The binder covers a surface of strands and loops on its target, a DUF6088 family protein from Comamonadaceae, where nonpolar side chains lie among charged groups and exposed backbone.

Target sequence: MTASVKARIRYVTQSEGSVVFLRREFTHMASASAISRALGSLCAEGVLWRIGTGVYARTRRSVVTGALIPAGSLETLAAAALEKLGIDAGPSRAAQAYNEGRSTQLPGEFAVSVGRRRITRQLEVGGRRLKYERT

Starting binder: MRVLVRREGDKLIATFYDPKTGNLVVKTIPLKDIQSGKKIILSAKDSNGKTQTVTIPAKIVSRLKKIKDMKDLMFELNMFLYFEALKSQ

Modelled complex:
């Protein structure tokens, strides 16, 4: 008895330590269309949360509402996603000032410093989008 | 629908933006109101002058109050407000 592509992806995303998975991690399992359908179905079930093209997050229950939400904030999930995408990113100037105690201002938008690189991948969690700060 | 929560000192600022219409609502949530554990009623005029109201029930406020890390509290609040905004669409 061979587990379905959907069941295999579910198992991997629930048993591994990562909170973010790239679509390309699963392309060895089946055709592109089968992988897309499986990922879409897992998102519909609330097992995964799509945060960008080919980028999926684990879900968890909110400690406030009990609803299924992404397993972490945009900040956490974007860091994991960028690491898997091979993108070196650091804190924005505003985030650094806050973390170091120089400011009590924490911006609503999340930005990361990517140096001089041009990054076009859009990541979104809960209506918040990742911004790229070039320096 | 976009929902942004930012911190300014002793208060949180929630911005609700509908990119389809350009409608914008900004609501202020003093941190002391979260610490009270009591129901919070947020009313503010949108960019068209219409009053928009969001209620954060006491049980939600009391659970937010228990979150020690401000970034985690802001994330949970963001997700609550985001789902509430989706209900009104």
């Amino acid at each position: 008895m061979t587990a379905s592509v959907k069941a295999r992806i579910r198992y991997v995303t629930q048993s591994e330590g990562s909170v973010v998975f790239l679509r390309r991690e699963f392309t060895h399992m089946a055709s592109a269309s089968a992988i897309s359908r499986a990922l879409g179905s897992l998102c519909a079930e609330g097992v995964l949360w799509r945060i960008g093209t080919g980028v999926y997050a684990r879900t968890r229950r909110s400690v406030v509402t009990g609803a299924l939400i992404p397993a972490g904030s945009l900040e956490t999930l974007a860091a994991a996603a960028l690491e898997k995408l091979g993108i070196d990113a650091g804190p924005s100037r505003a985030a650094q000032a806050y973390n170091e105690g120089r400011s009590t201002q924490l911006p609503g938008e999340f930005a990361v410093s990517v140096g001089r690189r041009r990054i076009t991948r859009q990541l979104e969690v809960g209506g918040r989008r990742l911004k790229y700060e070039r320096t | 629908m976009r929902v942004l929560v930012r911190r300014e000192g002793d208060k949180l600022i929630a911005t609700f933006y509908d990119p389809k219409t350009g409608n914008l609502v900004v609501k202020t949530i003093p941190l002391k109101d979260i610490q009270s554990g009591k129901k919070i009623i947020l009313s503010a005029k949108d960019s068209n002058g219409k009053t928009q109201t969001v209620t954060i029930p006491a049980k939600i406020v009391s659970r937010l109050k228990k979150i020690k890390d401000m970034k985690d509290l802001m994330f949970e609040l963001n997700m609550f407000l985001y789902f509430e905004a989706l209900k009104s669409q």

The 89-residue minibinder meets this surface mainly through its first strand and its second and third helices. All structures here are computed, and every statement about binding rests on a prediction, not a measurement. Each variant is made from the best design so far, and its substitutions are kept only where stated.

## Variant 1

What happens with R2→S in the binder's first strand and Y82→S in its third helix?

Result: Predicted binding is far weaker than for the starting design. Binder S2 escapes a like-charge pairing with target R129, but S82 only grazes target G126, whereas the tyrosine lay against G126 and G127. Glycines leave backbone exposed for a flat ring to cover, so losing the ring plausibly outweighs any relief from repulsion.

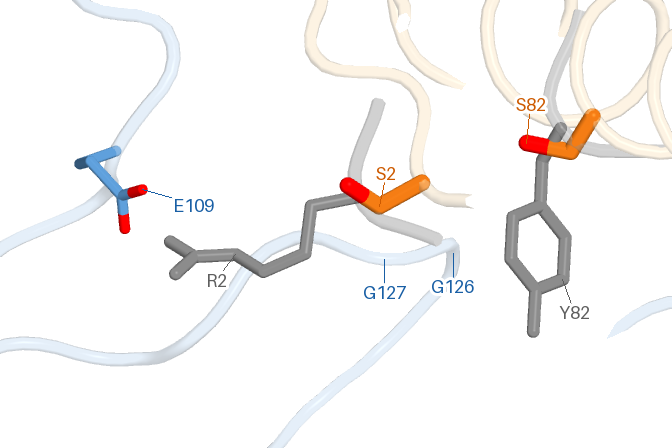
R2→S and Y82→S near target E109, G126 and G127, with old side chains gray, new ones orange and target residues blue. Throughout, dashed lines are the polar contacts of just the one model drawn; the text follows the consensus of the predictions, so the two can differ.

## Variant 2

How does the binder fare with R63→M in the second helix and Y82→D?

Result: It scores far below the starting design. Binder R63 had hydrogen-bonded to the backbone of target V64, and Y82 had covered the target's glycines. The variant cannot be placed reliably on the target, so its contacts are unknown and either loss could be responsible.

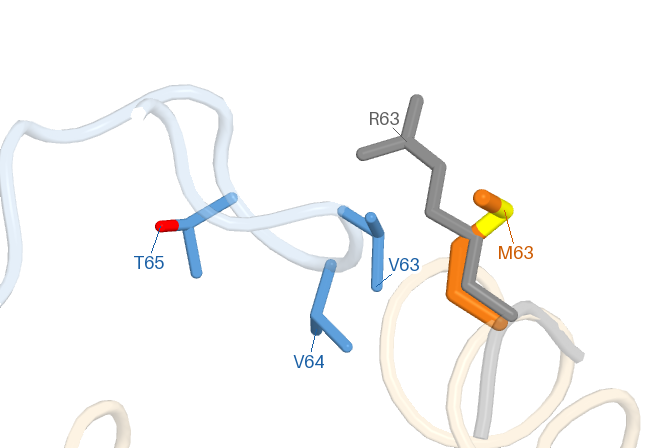
R63→M beside target V63, V64 and T65.

## Variant 3

What follows from V3→A in the first strand and E76→V in the third helix?

Result: The variant comes out far behind in the prediction, with no dependable binding position. Binder V3 had only brushed the target, while E76 formed a salt bridge with target R60 and a hydrogen bond to S62. Valine's side chain can make neither, so E76→V is the likelier cause.

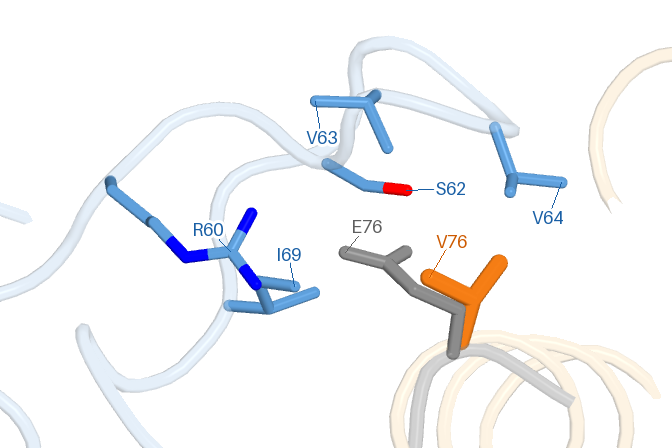
E76→V, with the variant laid onto the earlier design's pose, near target R60, S62, V63 and V64.

## Variant 4

What do V5→L in the first strand and F83→Q in the third helix do?

Result: Predicted binding is essentially unchanged. Binder position 5 stays at the fringe of the interface. Binder Q83 gives up the ring's packing against target W49 and I69 but hydrogen-bonds to the backbone of L68, possibly an even trade.

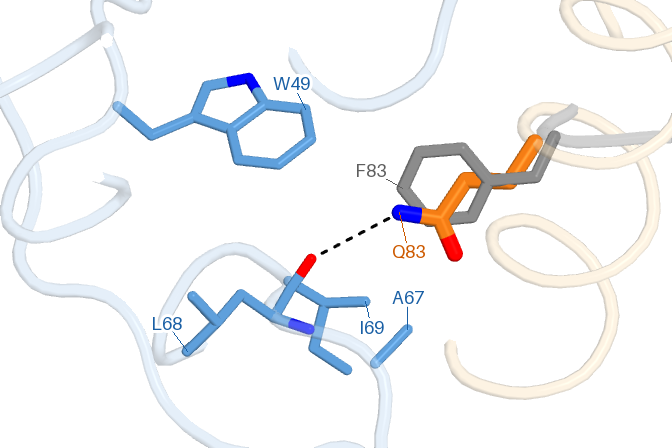
F83→Q near target W49, A67, L68 and I69.

## Variant 5

What is the effect of E8→Y in the first strand with K71→R in the third helix?

Result: This variant is predicted to bind more weakly. Binder Y8 settles against target Q105, while R71 keeps the lysine's contacts with target Y98 and N99 and also reaches target E75 and L106. These added contacts do not explain the decline.

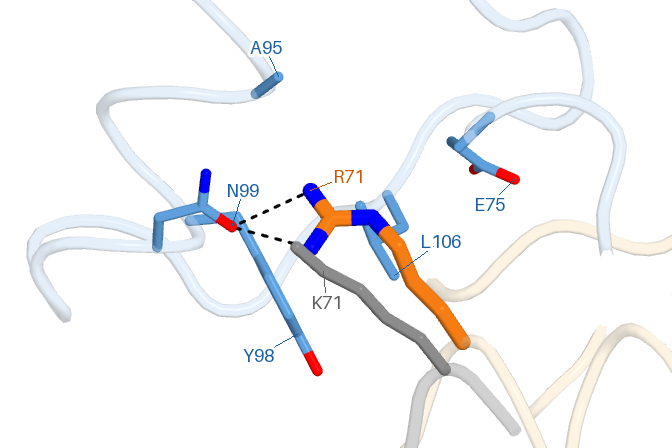
K71→R among target E75, Y98, N99 and L106.

## Variant 6

How do the neighbouring first-strand substitutions R6→S and R7→W compare?

Result: The variant scores about level with the starting design. Binder S6 still touches target P107. Binder W7 loses the hydrogen bond to target Y98 but retains packing and a backbone-to-backbone bond with L106. Such bonds need no particular side chain, which may explain the tolerance.

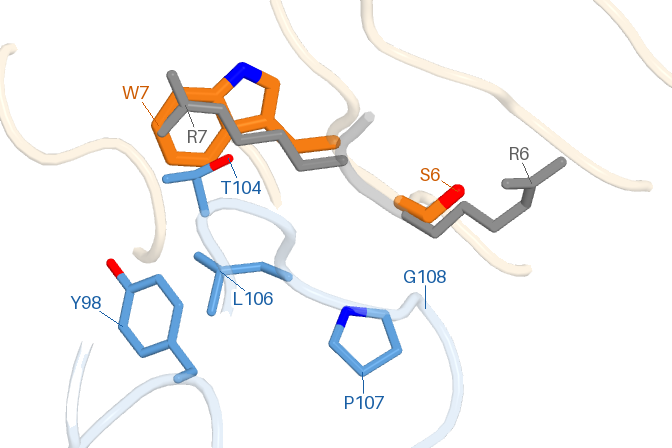
R6→S and R7→W near target Y98, L106 and P107.

## Variant 7

What if R63→W is paired with F75→D in the third helix?

Result: Predicted binding is much weaker, and no trustworthy arrangement of the complex emerges. Binder F75 had rested on target I69, G72 and S73, where burying a charged aspartate would probably be costly. The replacement of binder R63, which bonded to target V64, may contribute too.

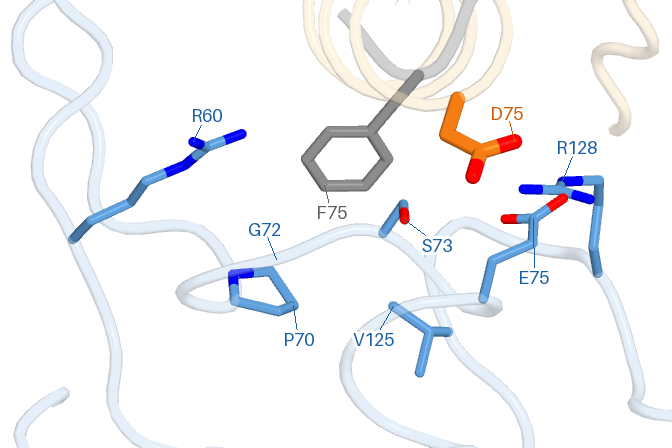
F75→D near target R60, P70, G72 and S73.

## Variant 8

What comes of making two arginines nonpolar, with R7→L and R63→I?

Result: The pair scores far below the starting design. Binder L7 and I63 still touch target Y98 and V64, respectively, but no longer hydrogen-bond to them. Since variant 6 lost the Y98 bond without evident cost, suspicion falls on binder position 63, though no variant isolates it.

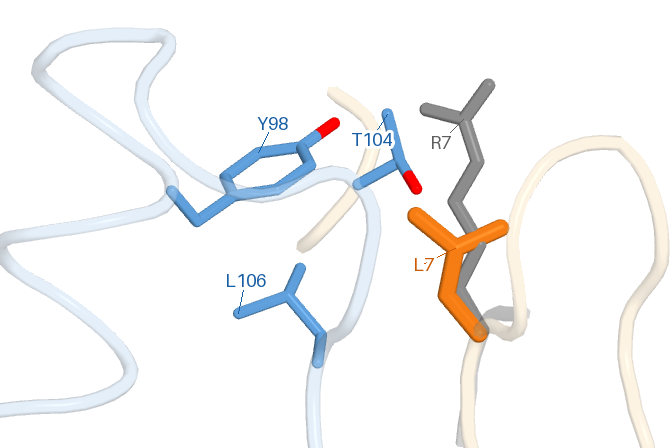
R7→L beside target Y98, T104 and L106.

## Variant 9

How does the design respond to R2→I and E76→D?

Result: It is predicted to bind far more weakly, and its placement is too uncertain to read contacts from. Aspartate keeps the charge of binder E76 but is one carbon shorter, so reach toward target R60 and S62 may matter. An effect of R2→I cannot be excluded.

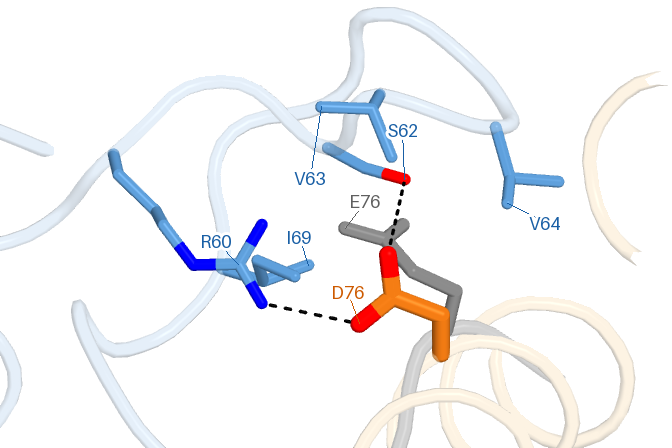
E76→D near target R60, S62, V63 and V64.

## Variant 10

What happens with L4→E in the first strand and F75→Y?

Result: The variant is predicted to bind more tightly and becomes the best design so far, so both substitutions carry forward. Binder Y75 keeps the ring's packing against target I69, G72 and S73 and adds hydrogen bonds to the backbone of P70 and G72. Binder E4 stays against target G108 and E109 but loses R128. The tyrosine hydroxyl, which gives polar backbone a partner, seems the likelier source of the gain.

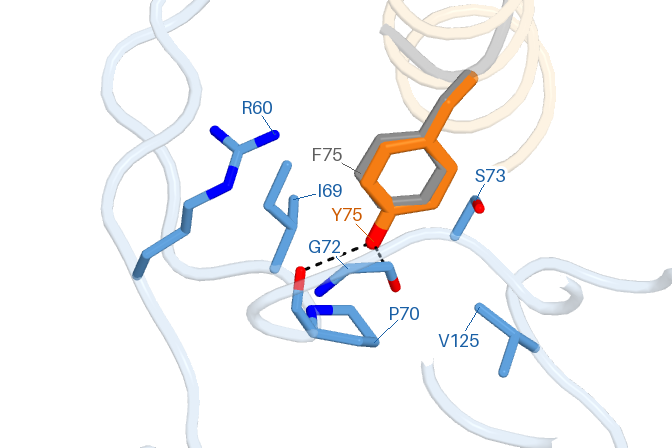
F75→Y among target I69, P70, G72 and S73.

## Variant 11

What do F16→L in the second strand and N78→Q in the third helix do?

Result: Together they come out ahead of variant 10 in the prediction, and both are kept in the best design so far. Binder N78 hydrogen-bonded to the backbone of target G126, and the longer Q78 bonds to V125 as well, a plausible reason for the gain. Binder Y75 also picks up contact with target V125. Binder position 16 has no lasting target contact either way, though it could act through the fold.

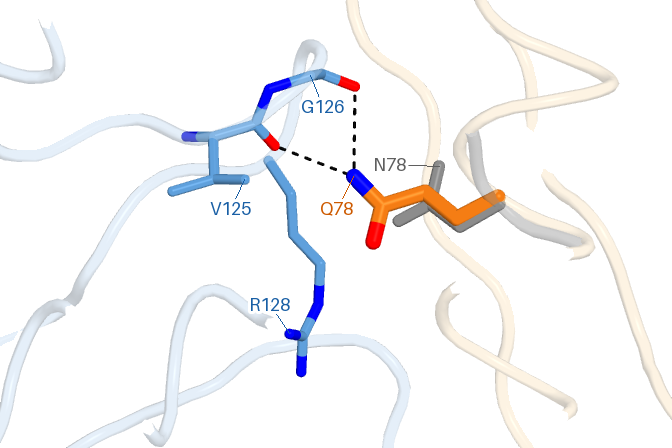
N78→Q beside target V125, G126 and R128.

## Variant 12

What if two tyrosines become histidines, with Y75→H and Y82→H?

Result: Predicted binding is far weaker than for variant 11. Binder H75 keeps the hydrogen bond to target P70 but loses the one to G72, along with packing against I69 and V125. Binder H82 merely skims target G126, where tyrosine covered W49, G126 and G127. The smaller, more polar rings seem to fill these sites poorly.

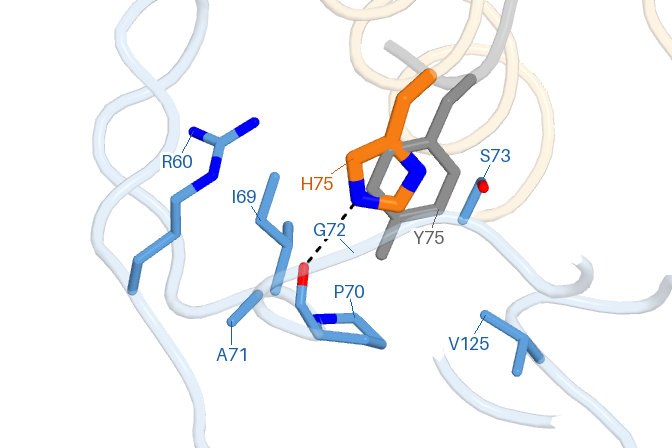
Y75→H near target I69, P70, G72, S73 and V125.

## Variant 13

How does the binder fare with R2→N and, in the second helix, I60→V?

Result: It scores about the same as variant 11. In that design binder R2 forms a salt bridge with target E124, which N2 lacks. Binder V60 keeps contact with target V64 but loses T65. The salt bridge may be worth little because the arginine also sits near the like charge of target R129.

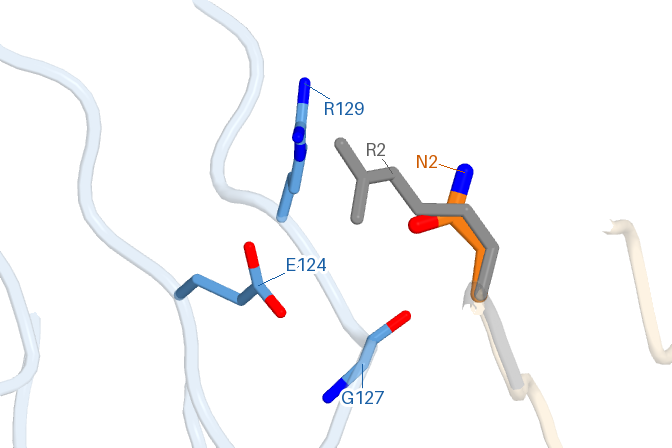
R2→N near target E124, G127 and R129.

## Variant 14

What follows from R2→L together with L64→F in the second helix?

Result: The prediction hardly moves. Binder L2 lies against target G127 and R129, shedding both the salt bridge and the repulsion, which may cancel. Binder F64 touches target V64 as leucine did, so its extra bulk finds no new partner.

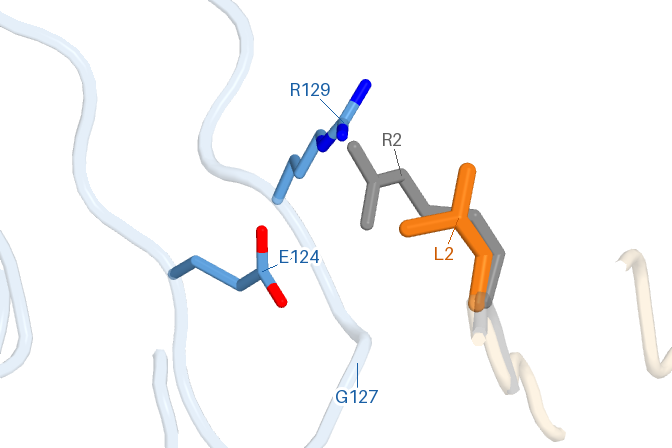
R2→L beside target E124, G127 and R129.

## Variant 15

What is the effect of Y75→N with F83→R?

Result: The variant comes out behind variant 11 in the prediction. Binder N75 touches only target S73 and makes none of the tyrosine's hydrogen bonds. Binder R83 meets target A67 instead of W49 and I69. Both substitutions take a ring off target I69, and the lost nonpolar cover probably contributes.

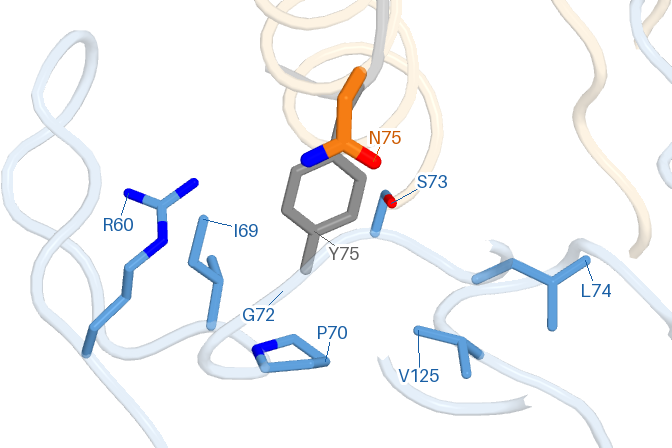
Y75→N near target I69, P70, G72 and S73.

## Variant 16

How do the aromatic substitutions R6→Y and Y75→W compare?

Result: This design scores far below variant 11. Binder Y6 rests on target P107 as arginine did. Binder W75 reaches target L74 and still bonds to G72, but loses I69 and the hydrogen bond to P70. Contacts also shift at binder positions 2 and 4, suggesting that the binder sits differently, perhaps to fit the larger ring.

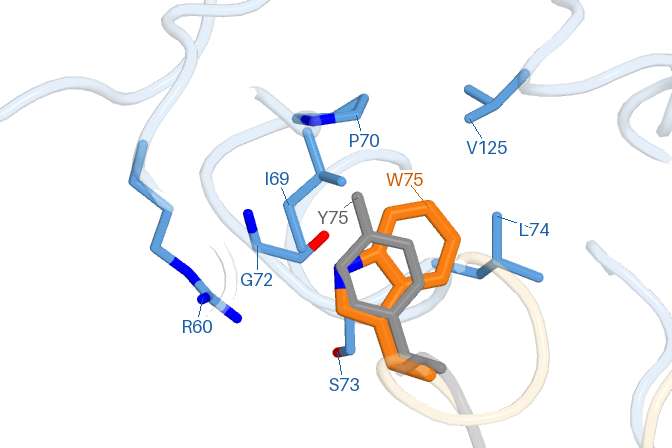
Y75→W among target I69, P70, G72, L74 and V125.

## Variant 17

What comes of I67→M, in a binder loop, with Y75→Q?

Result: The variant is predicted to bind much more weakly than variant 11. Binder M67 only brushes target V63, where isoleucine had packed. Binder Q75 bonds to target G72 and touches S73 but loses I69, P70 and V125, suggesting that a polar group alone cannot replace the tyrosine.

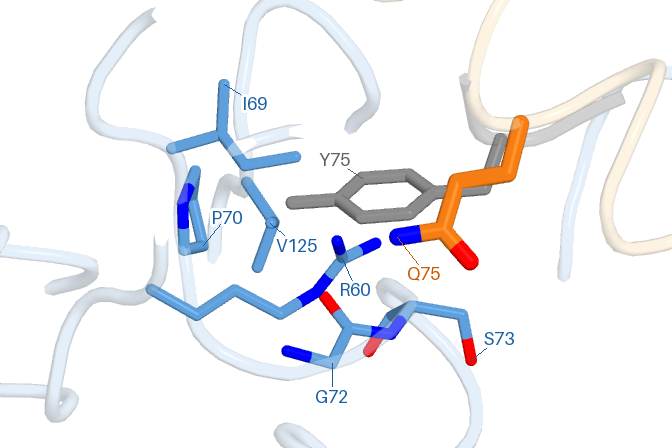
Y75→Q near target I69, P70, G72, S73 and V125.

## Variant 18

What happens with R2→K and I60→E?

Result: Predicted binding is on a par with variant 11. Binder K2 loses the salt bridge to target E124 and stays near R129, while binder E60 lies against target V64 and T65 as isoleucine did. Glutamate's carbon stem may supply all the packing needed there.

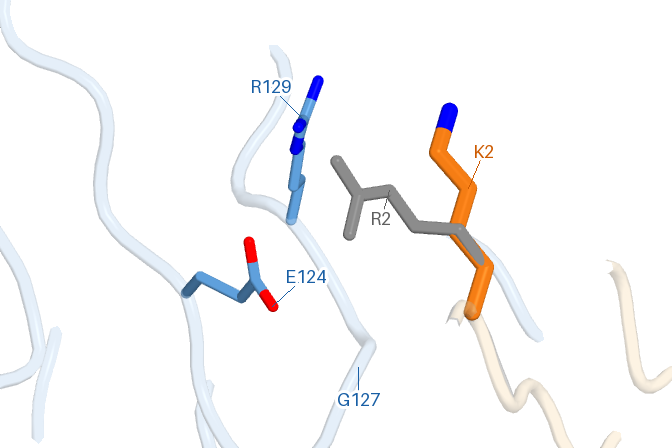
R2→K beside target E124, G127 and R129.

## What does this target want from a binder?

The best design overall is variant 11, which carries L4→E, F16→L, F75→Y and N78→Q and is predicted, with a confidently modelled interface, to bind far more tightly than the start.

Final binder: MRVEVRREGDKLIATLYDPKTGNLVVKTIPLKDIQSGKKIILSAKDSNGKTQTVTIPAKIVSRLKKIKDMKDLMYELQMFLYFEALKSQ

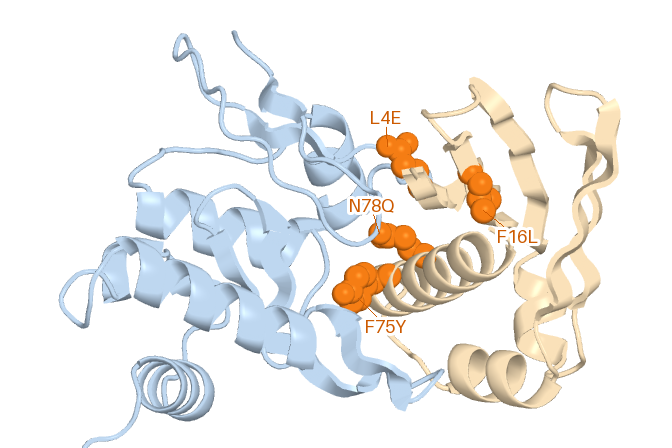
The whole final complex, with the target pale blue, the binder pale orange and side chains that differ from the start as orange spheres.

The predictions favor a third helix that combines ring packing with hydrogen bonds to target backbone, although substitutions came in pairs and each position's role is inferred. Binder position 75 does best as tyrosine, whose ring covers target I69 while its hydroxyl reaches P70 and G72. Glutamine at binder position 78 suits the backbone of target V125 and G126, tyrosine at 82 covers target W49 and the glycines, and glutamate at 76 meets target R60 and S62.

Beyond that helix, the predictions favor keeping binder R63 bonded to target V64, and the best design pairs its first strand with target backbone. Binder positions 2, 5, 6, 7, 60, 64 and 83 each tolerate at least one substitution. The changes to avoid are those found only in variants with weaker predicted binding, chiefly smaller, nonaromatic or bulkier residues at binder position 75, shorter ones at 76 or 82, and the loss of arginine at 63.